# Reading a minibinder's interface with a Shewanella arsenate reductase family protein

The target is a Shewanella protein, or one domain of it, from the family of arsenate reductase and its relatives.

Target sequence: MPQCEQNQCVPTAPRDRSIILTLFGIKNCDTVRKARKWIETHQLSVNFHDFREDGLAEKDLQHWCQIAGWETVFNKRSTSFRALSDADKANIDQAKAIQLMLTHPTLIKRPVLVVGEQVLVGFNEAEYKKAFSL

The starting minibinder, 92 residues long: LREYVRAFDRDMARIYREPYSIENARAIEDHYVNFDDASNAQLDAIEEGRRSGALSEAEARRLRRENDAVQQAFLARYLRATRHQERLKRAQ

Folding the sequences together gives this model.
């Protein structure tokens, strides 16, 4: 099945991205631009998913948190976390973190790279080299 | 880190004089995202300096407090800018 035909249409089935290499983030974020430049420089083929333009699915957050751990995905050091109310900051577990990130995508540590069954959070050149067998 | 606050202030000097646009609203959000990334990178560098011994515990605490103060200053600016944009959007 040609992959490009699925990329030209809004997919109705979320699982059609599970075997494709996808970088998630916010396209104008410096860290995301750095990761995309690295990918381009190494002539790798990775789809980009922008939280603001392409949306944010709860099931993606669930997947990332299951693989990488919610404490890795959820950025407690962010300015967005500082802006949360005391009630929002209290007693955060995985389910609450996912709801907060759905409401405030800037709480998600960026970028998120999905490579097969691996989920890499944040840009780290050594980890990216390892993930792409470089 | 303070250079990101200065860049935001420069853009807001222009943006406050302009009518609402999606481009300006996105510019405000882009500043926010880039400040957040830079702030986190600074915190990472402070922790690495502490772990490696390049920074004493007292120096690391001072730098973390300074980072916190700049975050507070940026957040105040961001909230003012977003409230202004909401007022303009409602008047549209």
């Amino acid at each position: 099945m040609p992959q490009c035909e699925q990329n030209q249409c809004v997919p109705t089935a979320p699982r059609d991205r599970s075997i494709i290499l996808t970088l998630f983030g916010i396209k104008n974020c410096d860290t995301v631009r750095k990761a995309r430049k690295w990918i381009e420089t190494h002539q790798l083929s990775v789809n980009f998913h922008d939280f603001r333009e392409d949306g944010l699915a709860e099931k993606d957050l669930q997947h990332w948190c299951q693989i990488a751990g919610w404490e890795t995905v959820f950025n407690k050091r962010s300015t967005s976390f500082r802006a949360l109310s005391d009630a929002d900051k209290a007693n955060i577990d995985q389910a609450k973190a996912i709801q907060l990130m759905l409401t405030h995508p800037t709480l998600i540590k960026r970028p998120v790279l999905v490579v097969g069954e691996q989920v890499l959070v944040g840009f780290n050149e050594a980890e990216y080299k390892k993930a792409f067998s470089l | 880190l303070r250079e990101y606050v200065r860049a935001f202030d420069r853009d807001m000097a222009r943006i406050y004089r302009e009518p609402y646009s999606i481009e300006n609203a996105r510019a405000i959000e882009d500043h926010y995202v880039n400040f957040d990334d830079a702030s986190n990178a600074q915190l990472d560098a402070i922790e690495e300096g502490r772990r490696s011994g390049a920074l004493s515990e007292a120096e690391a605490r001072r730098l973390r407090r300074e980072n916190d103060a700049v975050q507070q200053a940026f957040l105040a600016r961001y909230l003012r800018a977003t409230r202004h944009q909401e007022r303009l959007k409602r008047a549209q």

The site combines the target's loop residues Ile26, Asn28, Cys29, Arg52, Arg77, Ser78 and Arg110 with its helical residues Asp30, Thr31, Thr79, Ser80, Arg82, Ala83 and Thr106. The binder meets it with its second and third helices.

However plausible they look, all structures and binding effects here are computed, not measured. Each variant edits the binder, starting from the running best, and is compared with that design.

## The second helix, facing target Arg52 and Asn28

Q: Is Arg26Tyr likely to gain or lose affinity for the target?

A: It is predicted to gain a great deal. On the binder's second helix, Arg26 only grazes target Arg52 and Glu53. Tyr26 rests against Arg52 and makes a backbone hydrogen bond to it. A flat, neutral ring plausibly suits this arginine better than another positive charge does. Tyr26 is carried forward.

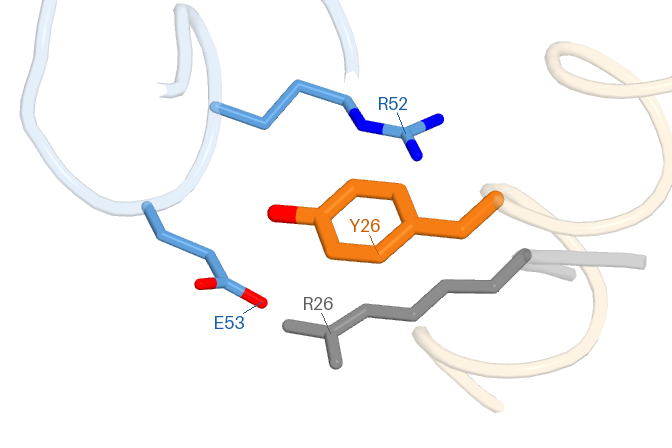
Arg26Tyr is shown with the old side chain in gray, the new one in orange, and target Arg52 and Glu53 in blue. Only one of the repeated predictions is pictured each time, with dashes for its possible hydrogen bonds; the text goes by what most predictions agree on, which may be fewer bonds.

Q: Does Asn34Asp + Leu43Val make the binder less sticky?

A: Yes, far less sticky in the prediction. Binder Asn34 hydrogen-bonds to the backbone of target Asn28 and Asp30. Aspartate drops the Asn28 bond and brings a like charge close to target Asp30. The shorter Val43 also gives up most of leucine's contact with target Arg77. Either edit could be responsible.

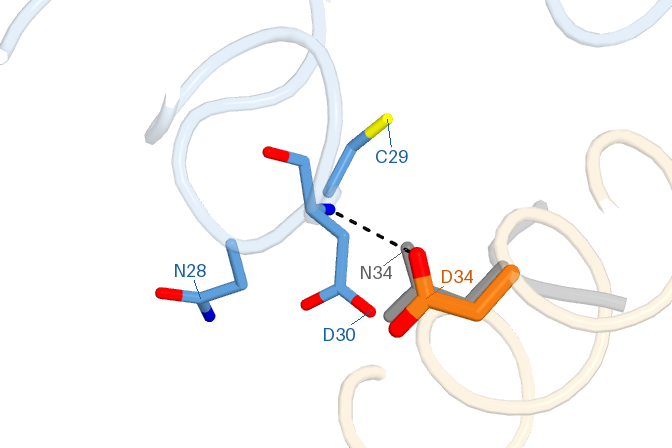
Asn34Asp is shown beside target Asn28, Cys29 and Asp30.

Q: What would you expect Glu29Tyr + Asp30Asn to do to the strength of binding, if anything?

A: It is expected to weaken it greatly. Binder Glu29 and Asp30 both form salt bridges with target Arg52, and the edits remove both charges. That is a plausible cause, but the variant cannot be placed reliably on the target, so its contacts are unknown.

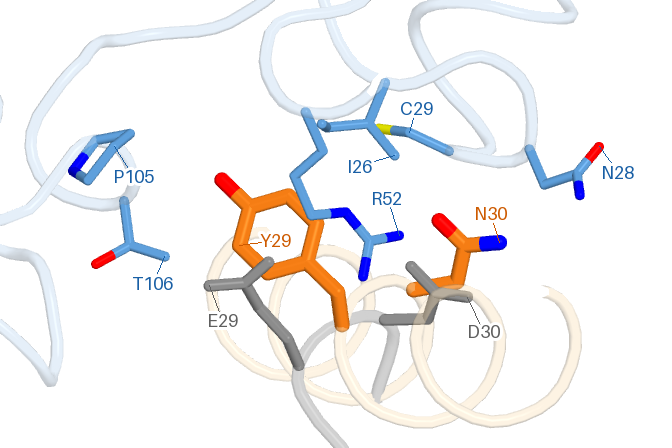
Glu29Tyr + Asp30Asn is shown with target residues including Asn28, Arg52 and Thr106.

Q: Does Glu29Arg + Val33Ala compromise binding relative to the running best?

A: Yes, predicted binding suffers. Binder Arg29 finds no lasting partner, whereas glutamate meets target Arg52 and Thr106. Ala33 keeps a backbone hydrogen bond to target Arg110 but loses valine's packing against Cys29, Thr106 and Arg110. The reversed charge and the lost bulk may both matter.

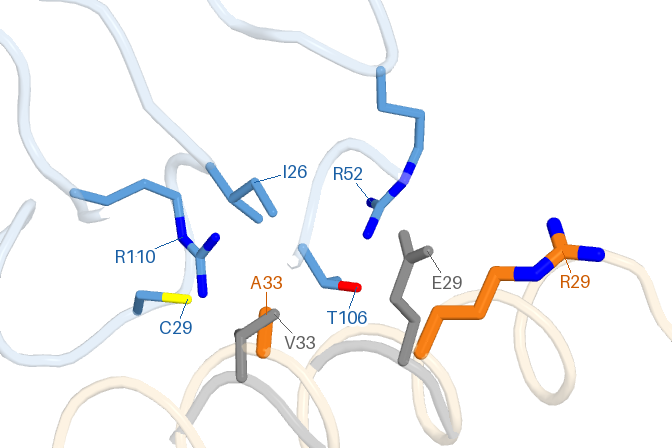
Glu29Arg + Val33Ala is shown with target Ile26, Cys29, Arg52, Thr106 and Arg110.

Q: Would Tyr26Ala gain or lose affinity?

A: It loses heavily, as modelled. Alanine keeps neither tyrosine's packing nor its backbone hydrogen bond with target Arg52, and binder Glu29 loses its salt bridge there too. The ring may therefore help seat this whole stretch of helix.

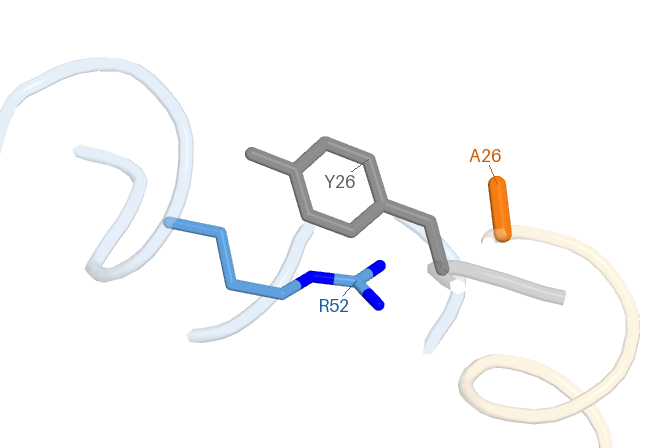
Tyr26Ala is shown beside target Arg52.

Q: With Asp30Glu + Leu75Ser, does the binder become less sticky?

A: Yes, much less, by computation. In the running best, binder Asp30 hydrogen-bonds to target Asn28 and pairs with Arg52, while Leu75, on the binder's third helix, leans on target Arg82. The edits lengthen the acid and make the leucine small and polar. No dependable arrangement of the complex emerges, so contacts cannot apportion the loss.

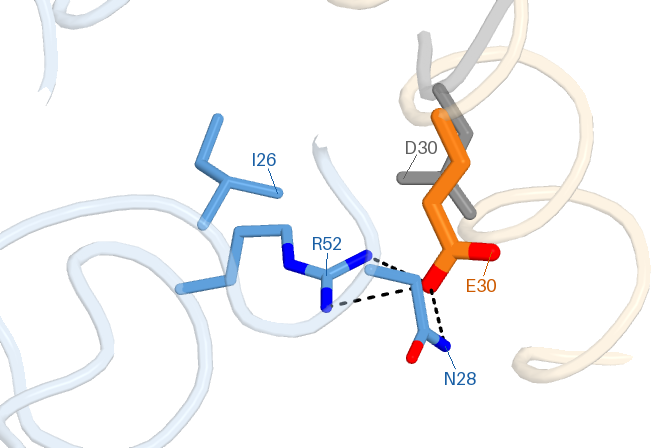
Asp30Glu is shown with target Ile26, Asn28 and Arg52.

Q: What, if anything, should Glu29Asp do to binding strength?

A: It is predicted to weaken it. The charge stays, but the side chain is a methylene shorter. Binder Asp29 merely brushes target Arg52, without glutamate's salt bridge or its contact with target Thr106. Reach appears to matter here.

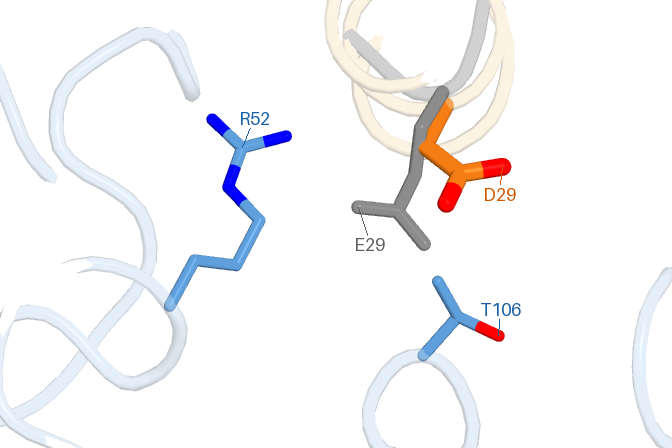
Glu29Asp is shown with target Arg52 and Thr106.

## The middle of the interface, around target Thr79, and its flanks

Q: Does Asp30His + Asp36Leu compromise binding?

A: Yes, severely in the prediction. The edits remove the binder's acid beside target Asn28 and Arg52, along with the acid that hydrogen-bonds to the backbone and side chain of target Thr79. The variant's position on the target is too uncertain to reveal new contacts.

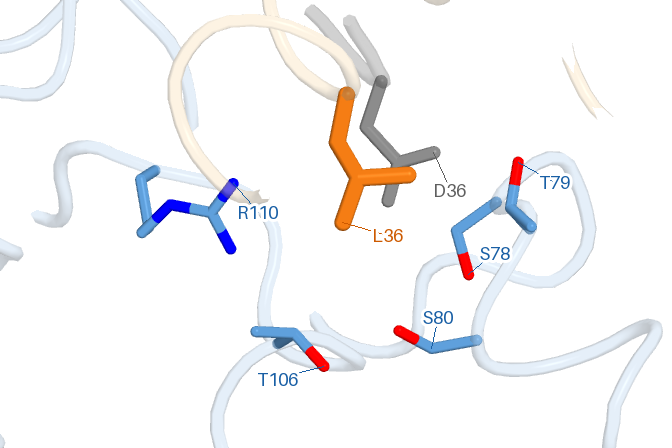
Asp36Leu is shown with target Ser78, Thr79, Ser80, Thr106 and Arg110.

Q: Is Tyr32Gln + Asp36Glu likely to gain or lose affinity?

A: A gain is predicted. Binder Gln32 keeps contact with target Thr79 and a hydrogen bond to Ser80, though it sheds tyrosine's other interactions. Binder Glu36 still bonds to the Thr79 backbone, but trades the bond to that side chain for a salt bridge with target Arg110. Elsewhere, binder Asn40 gains hydrogen bonds to target Arg77. This comparison cannot separate the edits, and both are carried forward.

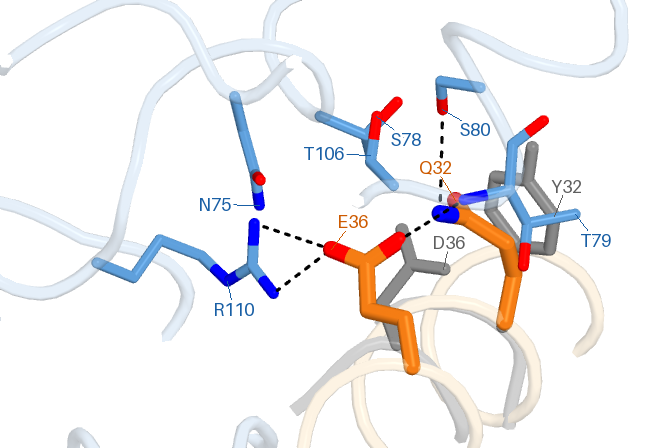
Tyr32Gln + Asp36Glu is shown with target residues including Thr79, Ser80, Thr106 and Arg110.

Q: Does Asn34Phe leave the binder less sticky?

A: Yes, its modelled grip is far weaker. Phenylalanine lies against target Asn28, but its ring cannot replace asparagine's hydrogen bonds to the backbone of target Asn28 and Asp30. That stretch of backbone seems to want a polar partner.

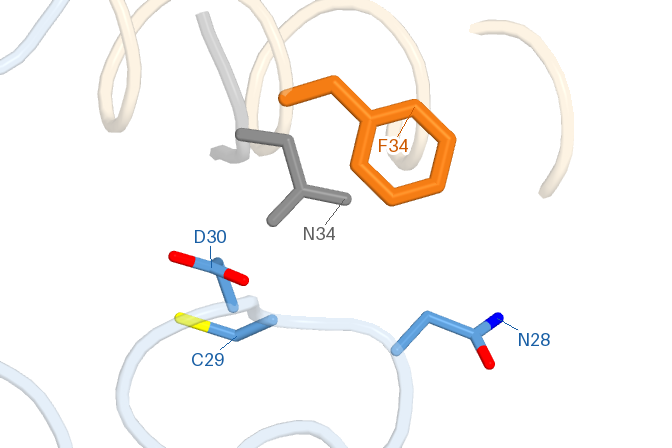
Asn34Phe is shown beside target Asn28, Cys29 and Asp30.

Q: What would you expect from Glu36Leu + Leu43Glu?

A: Much weaker binding is expected. Binder Leu36 loses glutamate's hydrogen bond to the target's Thr79 backbone and its salt bridge with Arg110. Binder Glu43 gains a salt bridge with target Arg77, so a new charge pair does not guarantee a better variant.

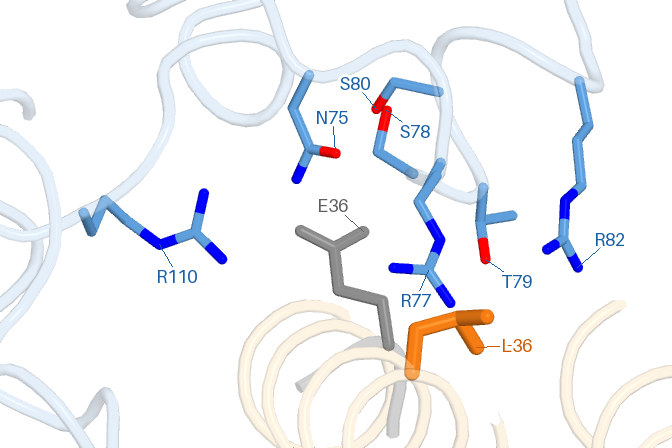
Glu36Leu is shown with target residues including Arg77, Ser78, Thr79 and Arg110.

Q: Does Tyr26Lys + Leu79Ala compromise binding relative to the running best?

A: Yes, the computed loss is large. Binder Lys26 hardly meets target Arg52 and, like the original arginine, offers it a positive charge. On the binder's third helix, Ala79 loses leucine's contact with target Ala83. Both may contribute.

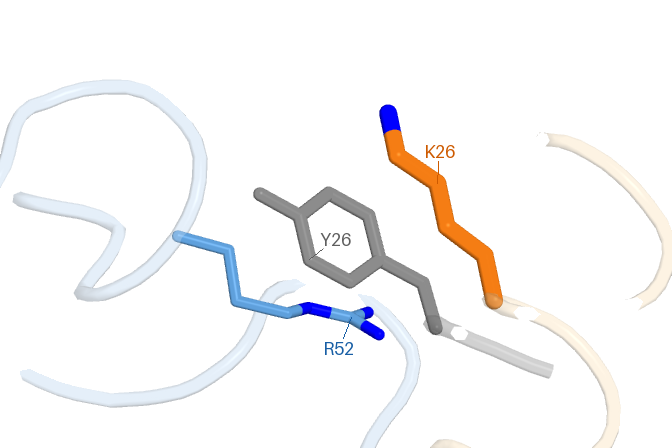
Tyr26Lys is shown beside target Arg52.

Q: Does Asn40Asp stand to gain or lose affinity?

A: Likely neither, as predicted affinity holds about level. Binder Asn40 already touches and hydrogen-bonds to target Arg77. Aspartate adds salt bridges with target Arg77 and Lys109 and a hydrogen bond to Asn75, while losing the bond to the Arg77 backbone. The contacts do not explain why this brings no benefit. Asn40 stays.

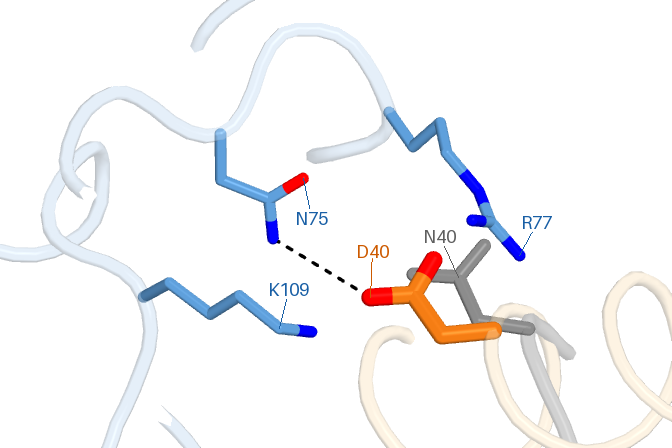
Asn40Asp is shown with target Asn75, Arg77 and Lys109.

Q: With Tyr26Val + Glu36His, is the binder less sticky?

A: Yes, it is predicted to be far less so. The edits remove the ring beside target Arg52 and the acid serving target Thr79 and Arg110. No trustworthy binding geometry results, which leaves each edit's share unknown.

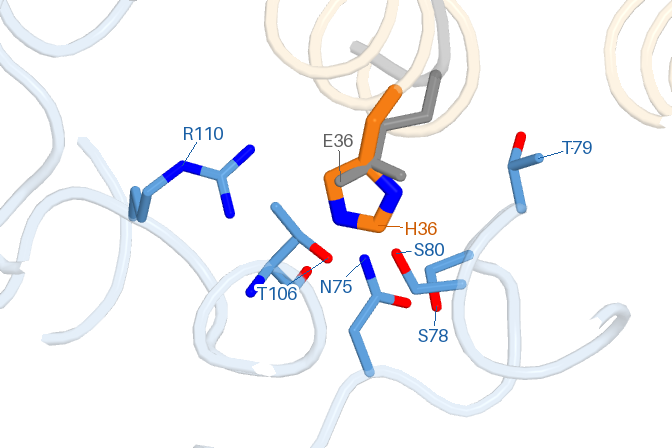
Glu36His is shown with target residues including Ser78, Thr79 and Arg110.

## Beside target Ser78, Ser80 and Thr106

Q: What should Glu36Asp do to the strength of binding, if anything?

A: It is expected to strengthen it. Binder Asp36 gives up the salt bridge with target Arg110, but nestles against Ser78 and Thr79 and hydrogen-bonds to both backbone and side chain of Thr79. Binder Gln32 also gains a hydrogen bond to target Thr106. The close fit apparently outweighs the charge pair, and Asp36 is carried forward. Because this restores the original residue, it points to Tyr32Gln as the useful half of the earlier pair.

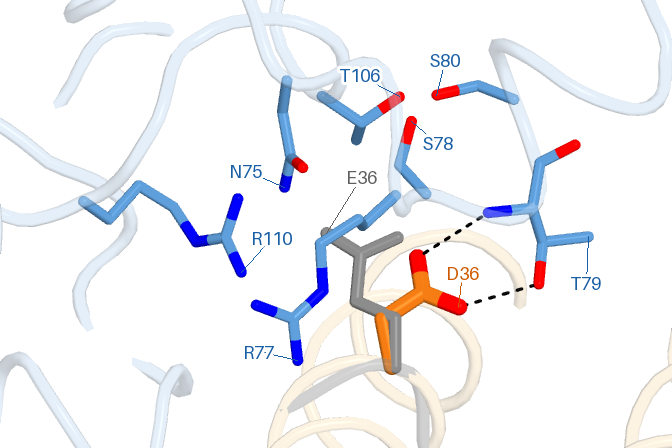
Glu36Asp is shown with target residues including Ser78, Thr79, Thr106 and Arg110.

Q: Does Asp36Leu on its own compromise binding?

A: Yes, modelled binding falls sharply. Leucine is close to aspartate in shape and still sits against target Ser78 and Thr79, but the hydrogen bonds to Thr79 vanish. Filling the space seems insufficient without oxygens to accept those bonds.

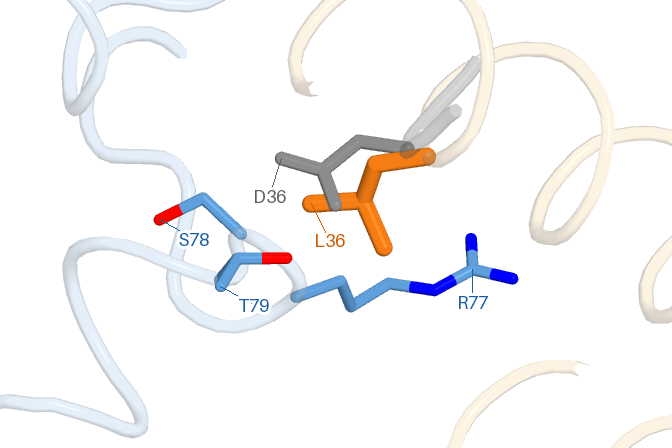
Asp36Leu is shown with target Arg77, Ser78 and Thr79.

Q: Is Gln32Arg likely to gain or lose affinity?

A: A large loss is predicted. Arginine hydrogen-bonds to target Thr79 and touches Ser80, but gives up glutamine's bonds to target Ser80 and Thr106. Binder Val33 loses contact with Thr106 as well. Since tyrosine also trails glutamine here, the spot may prefer a moderately sized, neutral polar side chain.

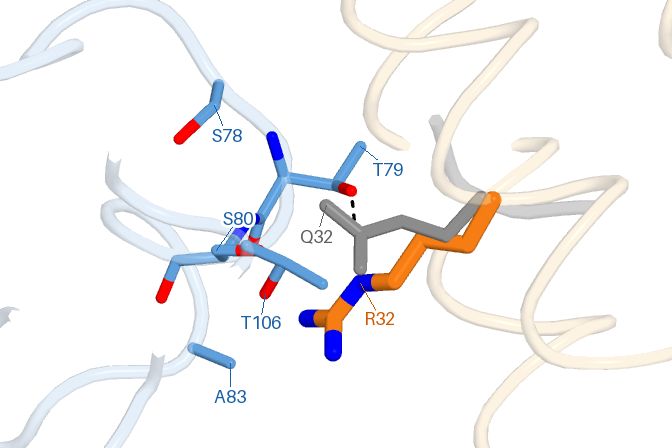
Gln32Arg is shown with target Ser78, Thr79, Ser80, Ala83 and Thr106.

## The whole interface

The best design overall is the starting binder with Arg26Tyr + Tyr32Gln. It is predicted to bind far better than the start, and its interface is modelled with confidence.

Its sequence: LREYVRAFDRDMARIYREPYSIENAYAIEDHQVNFDDASNAQLDAIEEGRRSGALSEAEARRLRRENDAVQQAFLARYLRATRHQERLKRAQ

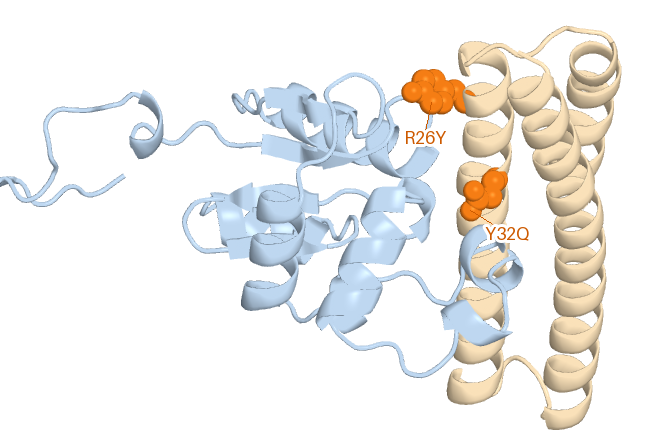
The final complex is shown with the target in pale blue, the binder in pale orange, and the Arg26Tyr and Tyr32Gln side chains as orange spheres.

The predictions favor a binder whose second helix carries a closely fitted, largely polar interface. Toward target Arg52, they favor an aromatic tyrosine at binder position 26 and the reach of glutamate at 29. Toward the target's Asn28 to Asp30 backbone, they favor a neutral amide at 34. Around target Thr79, Ser80 and Thr106, they favor glutamine at 32 and an acid at 36, with aspartate ahead of glutamate.

Binder Asp30 and Val33 look worth keeping, as do Leu75 and Leu79 against target Arg82 and Ala83, though these are tested only in paired edits. Binder Asp37 and Asp44 pair with target Arg110 and Arg77, respectively, and remain untested.

The predictions disfavor a small or positive residue at binder position 26, a shortened acid at 29, arginine at 32, and hydrophobic replacements for the hydrogen-bonding side chains at 34 and 36. Although the site is rich in arginine, they give no reason to add salt bridges at the expense of well-placed hydrogen bonds.